Ranking nanobody variants against a Roseateles aminotransferase

The target is an aminotransferase from Roseateles, and the sequence used may be just one domain of it. The site is largely helical, with some loop residues, and mixes hydrophobic and polar side chains.

Target sequence: MNSVSTPTAAAAIIDVRQIPPSQRHGLIFQHFESLPIGAWFDLHSDHEPLPLKQQFQALWPGQFDWEVLEGGPQQWRLRIGRRPAGKSCCGCCGGAAN

Starting nanobody (VHH): EVQLLESGGGEVQPGGSLRLSCAASGFKVSNAIMSWYRQAPGKQREWVSTIITRTNIRYAESVKGRFTISRDNAKNTLYLQMSSLRAEDTAVYYCAAKPFSWFRPSEDPEDDMDYWGQGTLVTVKP

In silico complex, binder last:
Amino acid sequence: MNSVSTPTAAAAIIDVRQIPPSQRHGLIFQHFESLPIGAWFDLHSDHEPLPLKQQFQALWPGQFDWEVLEGGPQQWRLRIGRRPAGKSCCGCCGGAAN
Amino acid sequence: EVQLLESGGGEVQPGGSLRLSCAASGFKVSNAIMSWYRQAPGKQREWVSTIITRTNIRYAESVKGRFTISRDNAKNTLYLQMSSLRAEDTAVYYCAAKPFSWFRPSEDPEDDMDYWGQGTLVTVKP
Repeated sequence: MNSVSTPTAAAAIIDVRQIPPSQRHGLIFQHFESLPIGAWFDLHSDHEPLPLKQQFQALWPGQFDWEVLEGGPQQWRLRIGRRPAGKSCCGCCGGAAN
Repeated sequence: EVQLLESGGGEVQPGGSLRLSCAASGFKVSNAIMSWYRQAPGKQREWVSTIITRTNIRYAESVKGRFTISRDNAKNTLYLQMSSLRAEDTAVYYCAAKPFSWFRPSEDPEDDMDYWGQGTLVTVKP
């Protein structure tokens, strides 16, 4: 199977306005976790989803990109990219959980 | 109204296995931080395991390799598969949840859980 490092030209678009609020985080996180390192997807919303950004910061600190492609007033378009996990010095601190 | 209903507790021999279930209502388990905690007689409640996303799963050191947290989104149910049980695992096990918020900034995900079940007793015979 060939791995392609280039994202597809039709990168996924998730329009949260078409998703019930009680399901949005689960679907978005599932998609992000399926992305190859260096890939991205676009998120369409009627506002900047700051709670979601905070959750990305908590779950994947330093491991995502967050770019506002269009910032309202009627439509927000965000690009969310996946970056590799930061390296830690194994054994330096005994592997303390963060 | 949010409810968490644990089941599957009981008595088991050392080295045995049990699967705990937690049926949730009032929110989707796929849209929440879901955890198991336990409390042995005379001890403080301790964290056992947390599932935040499909691949973001965490375990207390004392249960790594023996317990598996999972969820079934269609049944809206959280599970804890316990194997290689020891006497030290005897405790009341609690399901806990902190649903994600879309419209408001989230509080620290390390804050106390929002909802708790009533617990199910697991006894590992000596």

The structures and outcomes here are all computed, and none is measured in a laboratory. Numbering is sequential along each chain and follows no antibody scheme. Each mutant is made from the running best and compared with it, and substitutions are always in the binder, whose binding loops are CDR1, CDR2 and CDR3.

Q: In the binder's CDR3, F103 rests against target P21. What does F103P do?

A: The mutant is expected to be a weaker binder, so the starting design remains the running best. It cannot be placed reliably on the target, which leaves its contacts unknown. Proline removes the aromatic ring and restricts the backbone, and either change could be responsible.

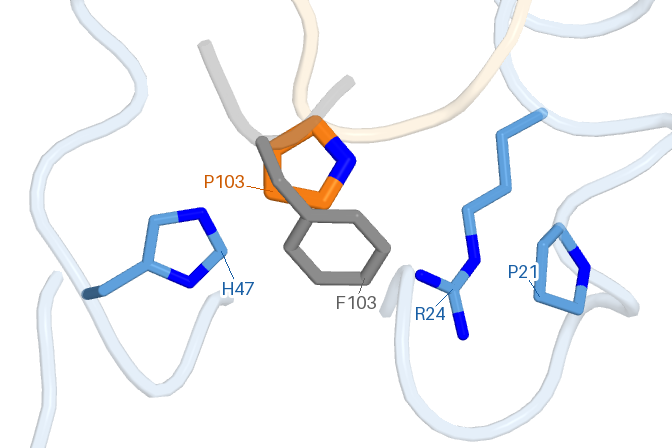
F103P is shown near target P21, R24 and H47, with the old side chain gray, the new one orange and target residues blue. Here and below, any dashes link polar atoms that lie close in one sampled model; the text counts only contacts that most of the models share.

Q: T53 in CDR2 lies against target F29 and W60 and hydrogen-bonds to target E33. How does T53R fare?

A: Weaker binding is predicted, and threonine stays. No trustworthy model of the complex emerges. Arginine could in principle pair with glutamate, but it may be too long for this space.

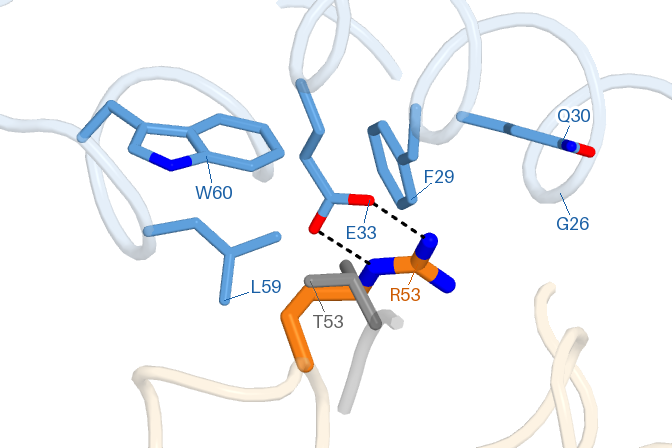
T53R is shown with target G26, F29, Q30, E33, L59 and W60.

Q: I52 in CDR2 touches target L59, while D108 in CDR3 has no consistent target contact. What happens with I52F and D108Y together?

A: This mutant is expected to be a stronger binder and becomes the running best. F52 still meets target L59, Y108 makes no lasting contact, and binder N56 gains a hydrogen bond to the L59 backbone. The ring may seat CDR2 better against the leucine, but neither substitution can be credited separately.

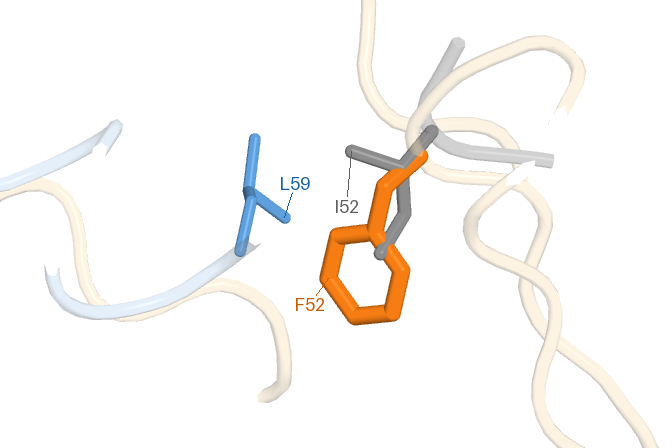
I52F is shown beside target L59.

Q: Binder T53 now sits against target F29, E33 and W60, still hydrogen-bonded to E33. What comes of T53F?

A: A much weaker binder is expected, and the substitution is dropped. Its position on the target is uncertain. Despite the aromatic neighbours, phenylalanine is probably too bulky here, and it has no hydroxyl to offer E33.

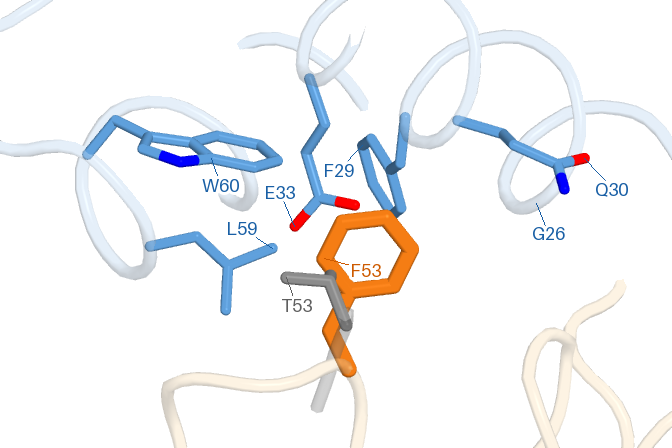
T53F is shown among target G26, F29, Q30, E33, L59 and W60.

Q: S101 in CDR3 only grazes target H25 and Q55. What is the effect of S101H?

A: Predicted binding is about the same, so serine stays. The histidine brushes target H25 and P51, which suggests that neither side chain contributes much to the interface.

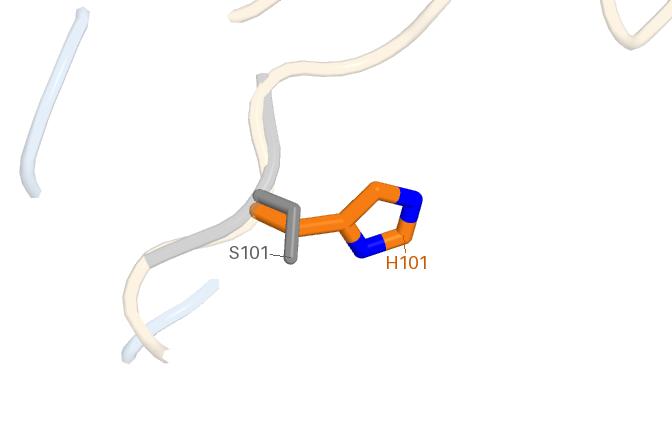
S101H is shown with no target residue close enough to be drawn.

Q: R54 in CDR2 lies along target E33, with hydrogen bonds involving the backbone of each residue. How does R54Y compare?

A: It is expected to be a weaker binder, and arginine is kept. Y54 retains a backbone hydrogen bond to E33 and both touches and hydrogen-bonds to target Q30, while binder N56 loses its bond to the target L59 backbone. Giving up a positive charge beside E33 may cost more than the new contact returns.

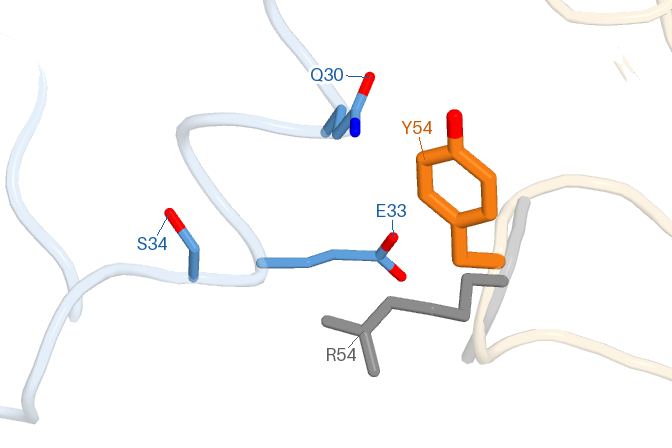
R54Y is shown with target Q30, E33 and S34.

Q: N31 in CDR1 touches target Q23 and hydrogen-bonds to the target backbone at S22, H25 and G26, while S106 in CDR3 skims target Q54. What do N31Y and S106H do together?

A: The pair is predicted to weaken binding, and neither is carried forward. The binder shifts, bringing Y31 against target Q23, G26 and L27, and H106 against Q54. Binder F100 trades target H25 for G26, and the backbones of binder F100 and F103 gain hydrogen bonds to target Q55. Binder W102 loses target V16 and R24. The lost CDR1 hydrogen bonds and poorer tryptophan contact may explain the result, though each substitution's share is unknown.

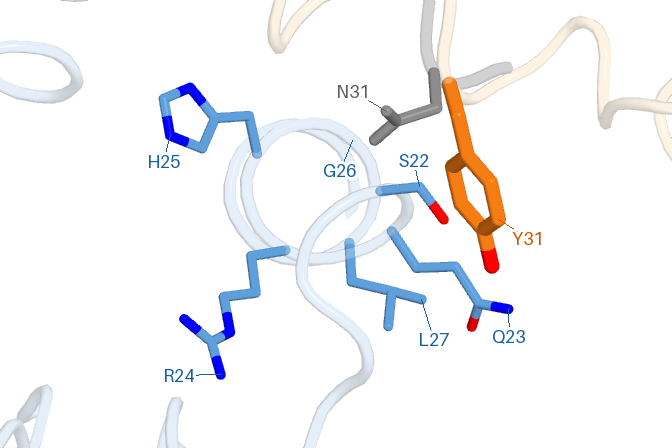
N31Y is shown with target S22, Q23, R24, H25, G26 and L27.

Q: With binder N31 still touching target Q23 and bonded to the same stretch of backbone, what does N31D do?

A: A stronger binder is expected, and this becomes the running best. D31 keeps the Q23 contact but hydrogen-bonds only to the target G26 backbone, so the contacts do not explain the gain. One possibility is that a negative charge suits the start of the target helix, where backbone amides carry partial positive charge.

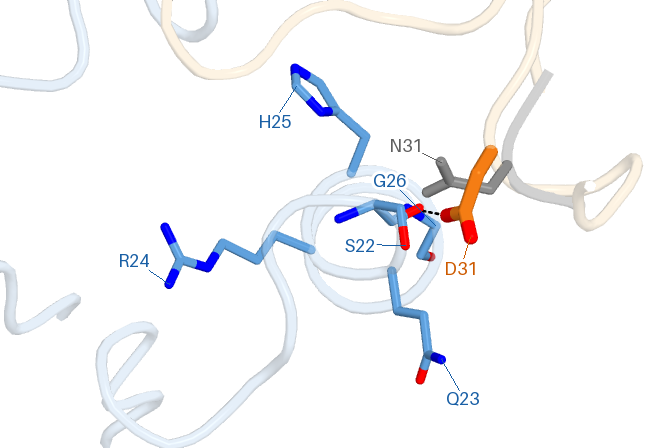
N31D is shown with target S22, Q23, R24, H25 and G26.

Q: F100 in CDR3 presses against target H25 and F29. What follows from F100M?

A: The mutant is expected to be a weaker binder and is set aside. M100 reaches the same residues and adds a backbone hydrogen bond to target Q55, while binder S101 comes against H25. A flexible methionine probably matches these target rings less well than a flat aromatic side chain does.

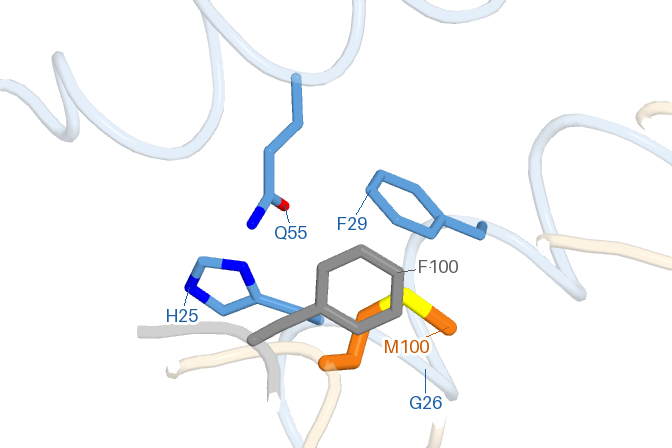
F100M is shown with target H25, G26, F29 and Q55.

Q: Binder R54 leans on target E33 and hydrogen-bonds to its backbone. What about R54E?

A: Predicted binding is far weaker, so the running best is unchanged. No dependable bound arrangement is found. Repulsion between the glutamates is a likely cause, consistent with the smaller penalty for neutral tyrosine.

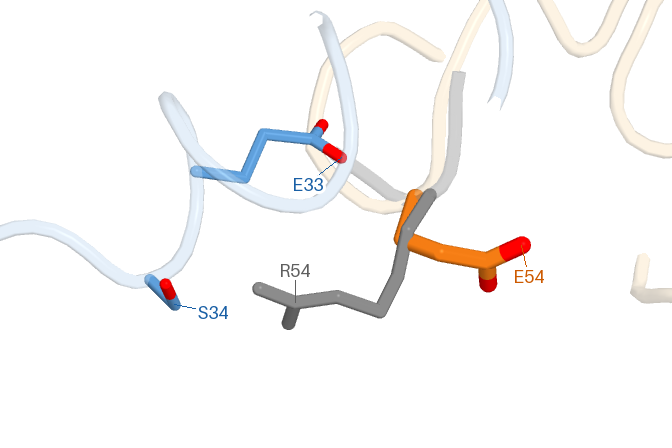
R54E is shown near target E33 and S34.

Q: Binder T53 touches target F29 and W60 and hydrogen-bonds to E33. How does T53S turn out?

A: It is expected to be a comparable binder, and threonine is retained. S53 keeps the E33 hydrogen bond but loses the contacts with the aromatic rings. Set beside arginine and phenylalanine, this suggests that small size and a hydroxyl matter more than threonine's methyl group.

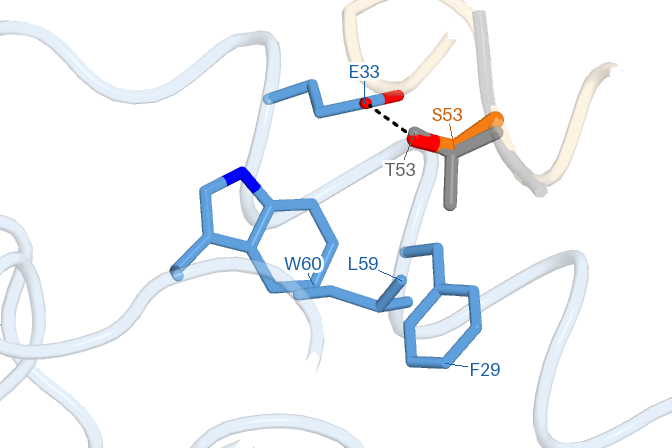
T53S is shown with target F29, E33, L59 and W60.

Q: In CDR2, R54 contacts target E33 and bonds to its backbone, and N56 touches target L59. What is the result of R54S with N56H?

A: The expectation is a weaker binder, and both are dropped. S54 hardly reaches E33, while H56 meets target L59 and W60 and hydrogen-bonds to the L59 backbone. Loss of the arginine would fit the other results at position 54, but the histidine's own effect is not isolated.

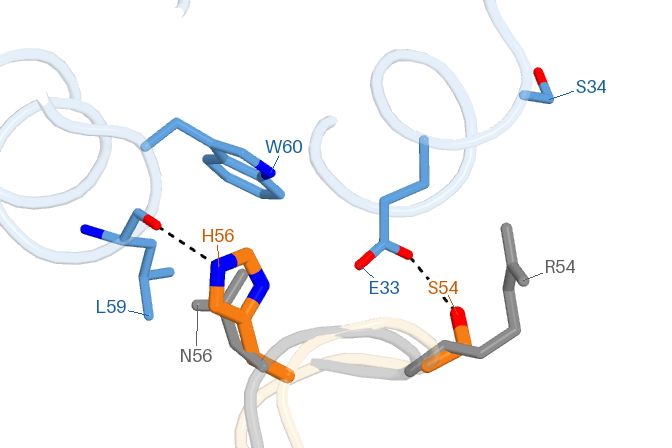
R54S and N56H are shown with target E33, S34, L59 and W60.

Q: Binder T53 bonds to target E33 beside F29 and W60, and binder F103 rests on target P21. How do T53E and F103Q fare together?

A: This mutant is expected to be a far weaker binder and is not kept. Its contacts cannot be assigned with confidence. E53 may repel target E33, and Q103 gives up the ring that meets P21, so either or both could be at fault.

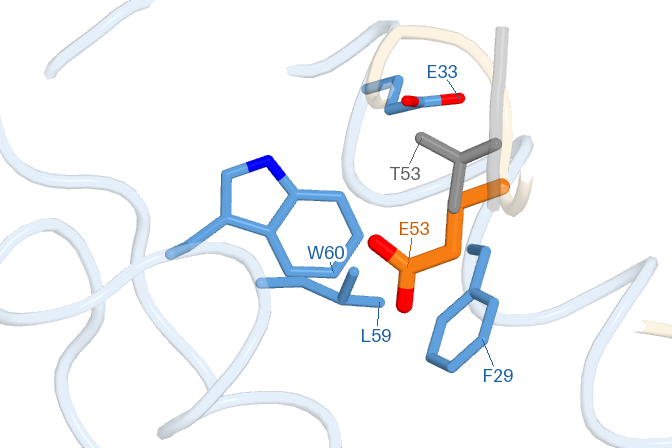
T53E is shown with target F29, E33, L59 and W60, the mutant laid onto the earlier design's pose.

Q: The ring of binder F100 lies against target H25 and F29. What does F100I do?

A: Much weaker binding is predicted, and phenylalanine stays. The mutant has no reliable placement on the target. Isoleucine, like methionine, is hydrophobic but not aromatic, and its branch near the backbone may make the fit poorer still.

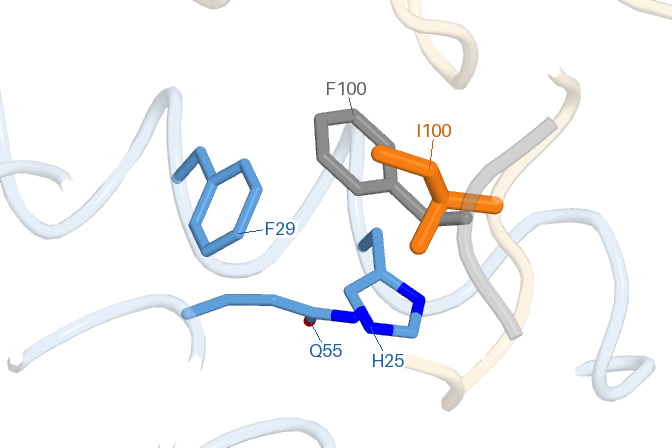
F100I is overlaid on the earlier design's pose, with target H25, F29 and Q55.

Q: In the running best, S106 of CDR3 has no persistent target contact. What happens with S106L?

A: The mutant is expected to be a far stronger binder and takes over as the running best. L106 settles against target L59. Elsewhere, binder W102 reaches target P21, the backbone of binder R104 hydrogen-bonds to target Q55, and N73 in the binder framework bonds to target Q30. The contact between leucines probably buries hydrophobic surface and steadies CDR3, which could account for the more distant gains.

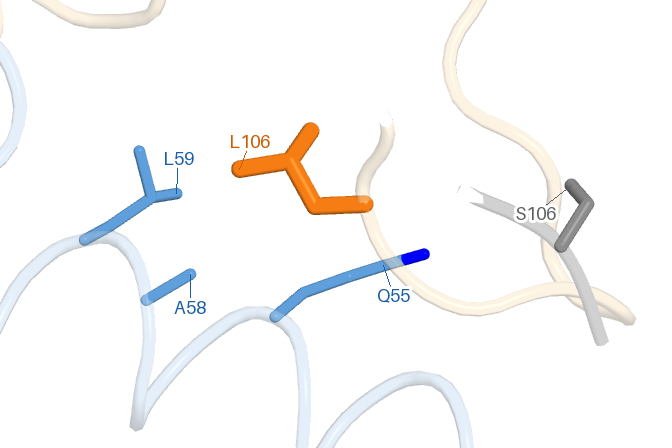
S106L is shown with target Q55, A58 and L59, the old binder laid onto the new pose.

Q: S30 in CDR1 hydrogen-bonds to target Q30. How does S30N compare?

A: Little change in binding is expected, and serine remains. N30 keeps the bond and also touches target G26, but binder N73 loses its own bond to Q30. The gain and loss may roughly cancel.

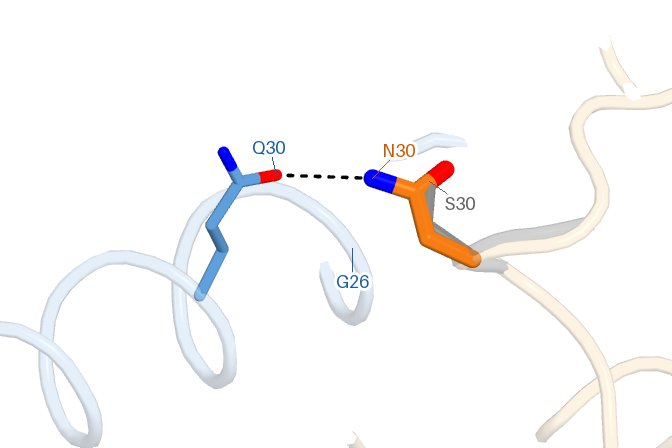
S30N is shown with target G26 and Q30.

Q: In CDR3, the R104 backbone hydrogen-bonds to target Q55, and P105 sits against target Q54. What comes of R104P with P105G?

A: A far weaker binder is expected, and neither substitution is adopted. How it would sit on the target is unclear. Proline removes the backbone amide hydrogen at 104 and glycine loosens 105, so the pair may disturb the loop's shape.

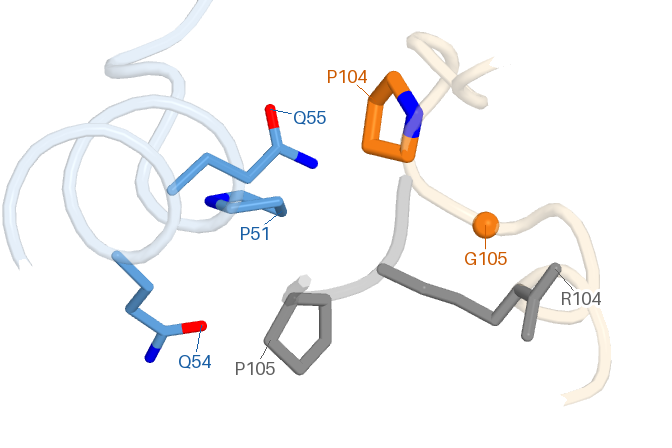
R104P and P105G are overlaid on the earlier design's pose, with target P51, Q54 and Q55.

Q: Binder R104 meets target Q55 through a backbone hydrogen bond. What is the effect of R104Y?

A: This is expected to be a similar binder, so arginine stays. Y104 makes the same bond, suggesting that the backbone matters more here than the side chain.

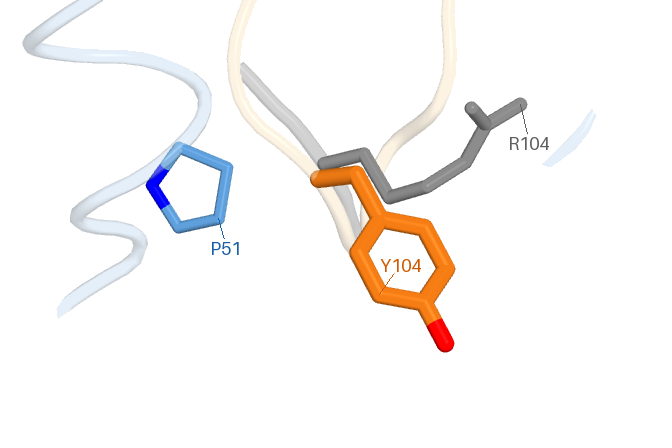
R104Y is shown near target P51.

The best design overall carries N31D, I52F, S106L and D108Y, and it is expected to be a far stronger binder than the start. Its interface is modelled with confidence.

Final sequence: EVQLLESGGGEVQPGGSLRLSCAASGFKVSDAIMSWYRQAPGKQREWVSTIFTRTNIRYAESVKGRFTISRDNAKNTLYLQMSSLRAEDTAVYYCAAKPFSWFRPLEYPEDDMDYWGQGTLVTVKP

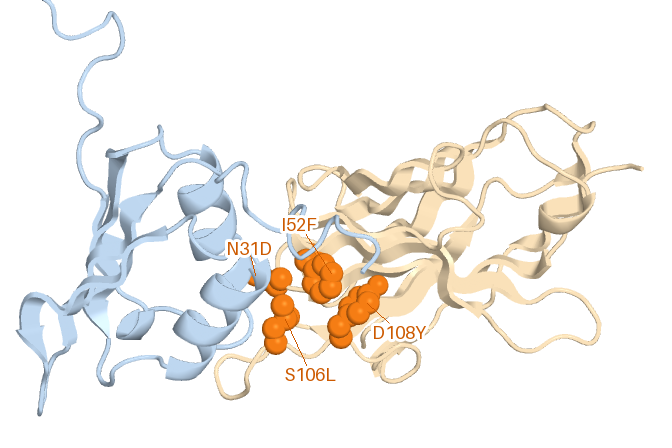
The whole final complex is shown with the target pale blue, the binder pale orange and side chains that differ from the start as orange spheres.

The predictions favor a CDR3 that presents aromatic and hydrophobic side chains to this target. Binder position 100 prefers phenylalanine against target H25 and F29, and leucine at 106, against target L59, gives the largest predicted gain. Binder W102 contacts target V16, P21, R24, H25, I28, P49 and L52, so it looks central, although it is never varied. Binder F103 and P105 are best left in place, against target P21 and Q54 respectively, with the evidence for P105 coming only from a paired substitution.

In CDR2, the predictions favor a small hydroxyl-bearing residue at 53 and arginine at 54, which join binder T55 around target E33. Binder F52 and N56 lie against target L59, though the benefit of F52 cannot be separated from that of Y108. In CDR1, aspartate is favored at 31, near the target G26 backbone. Binder positions 30, 101 and 104 tolerate the single substitutions tried without a clear gain. The changes to avoid, on these predictions, are bulk at 53, negative charge beside target E33, loss of the ring at 100, and new prolines or glycines in the stretch from 103 to 105.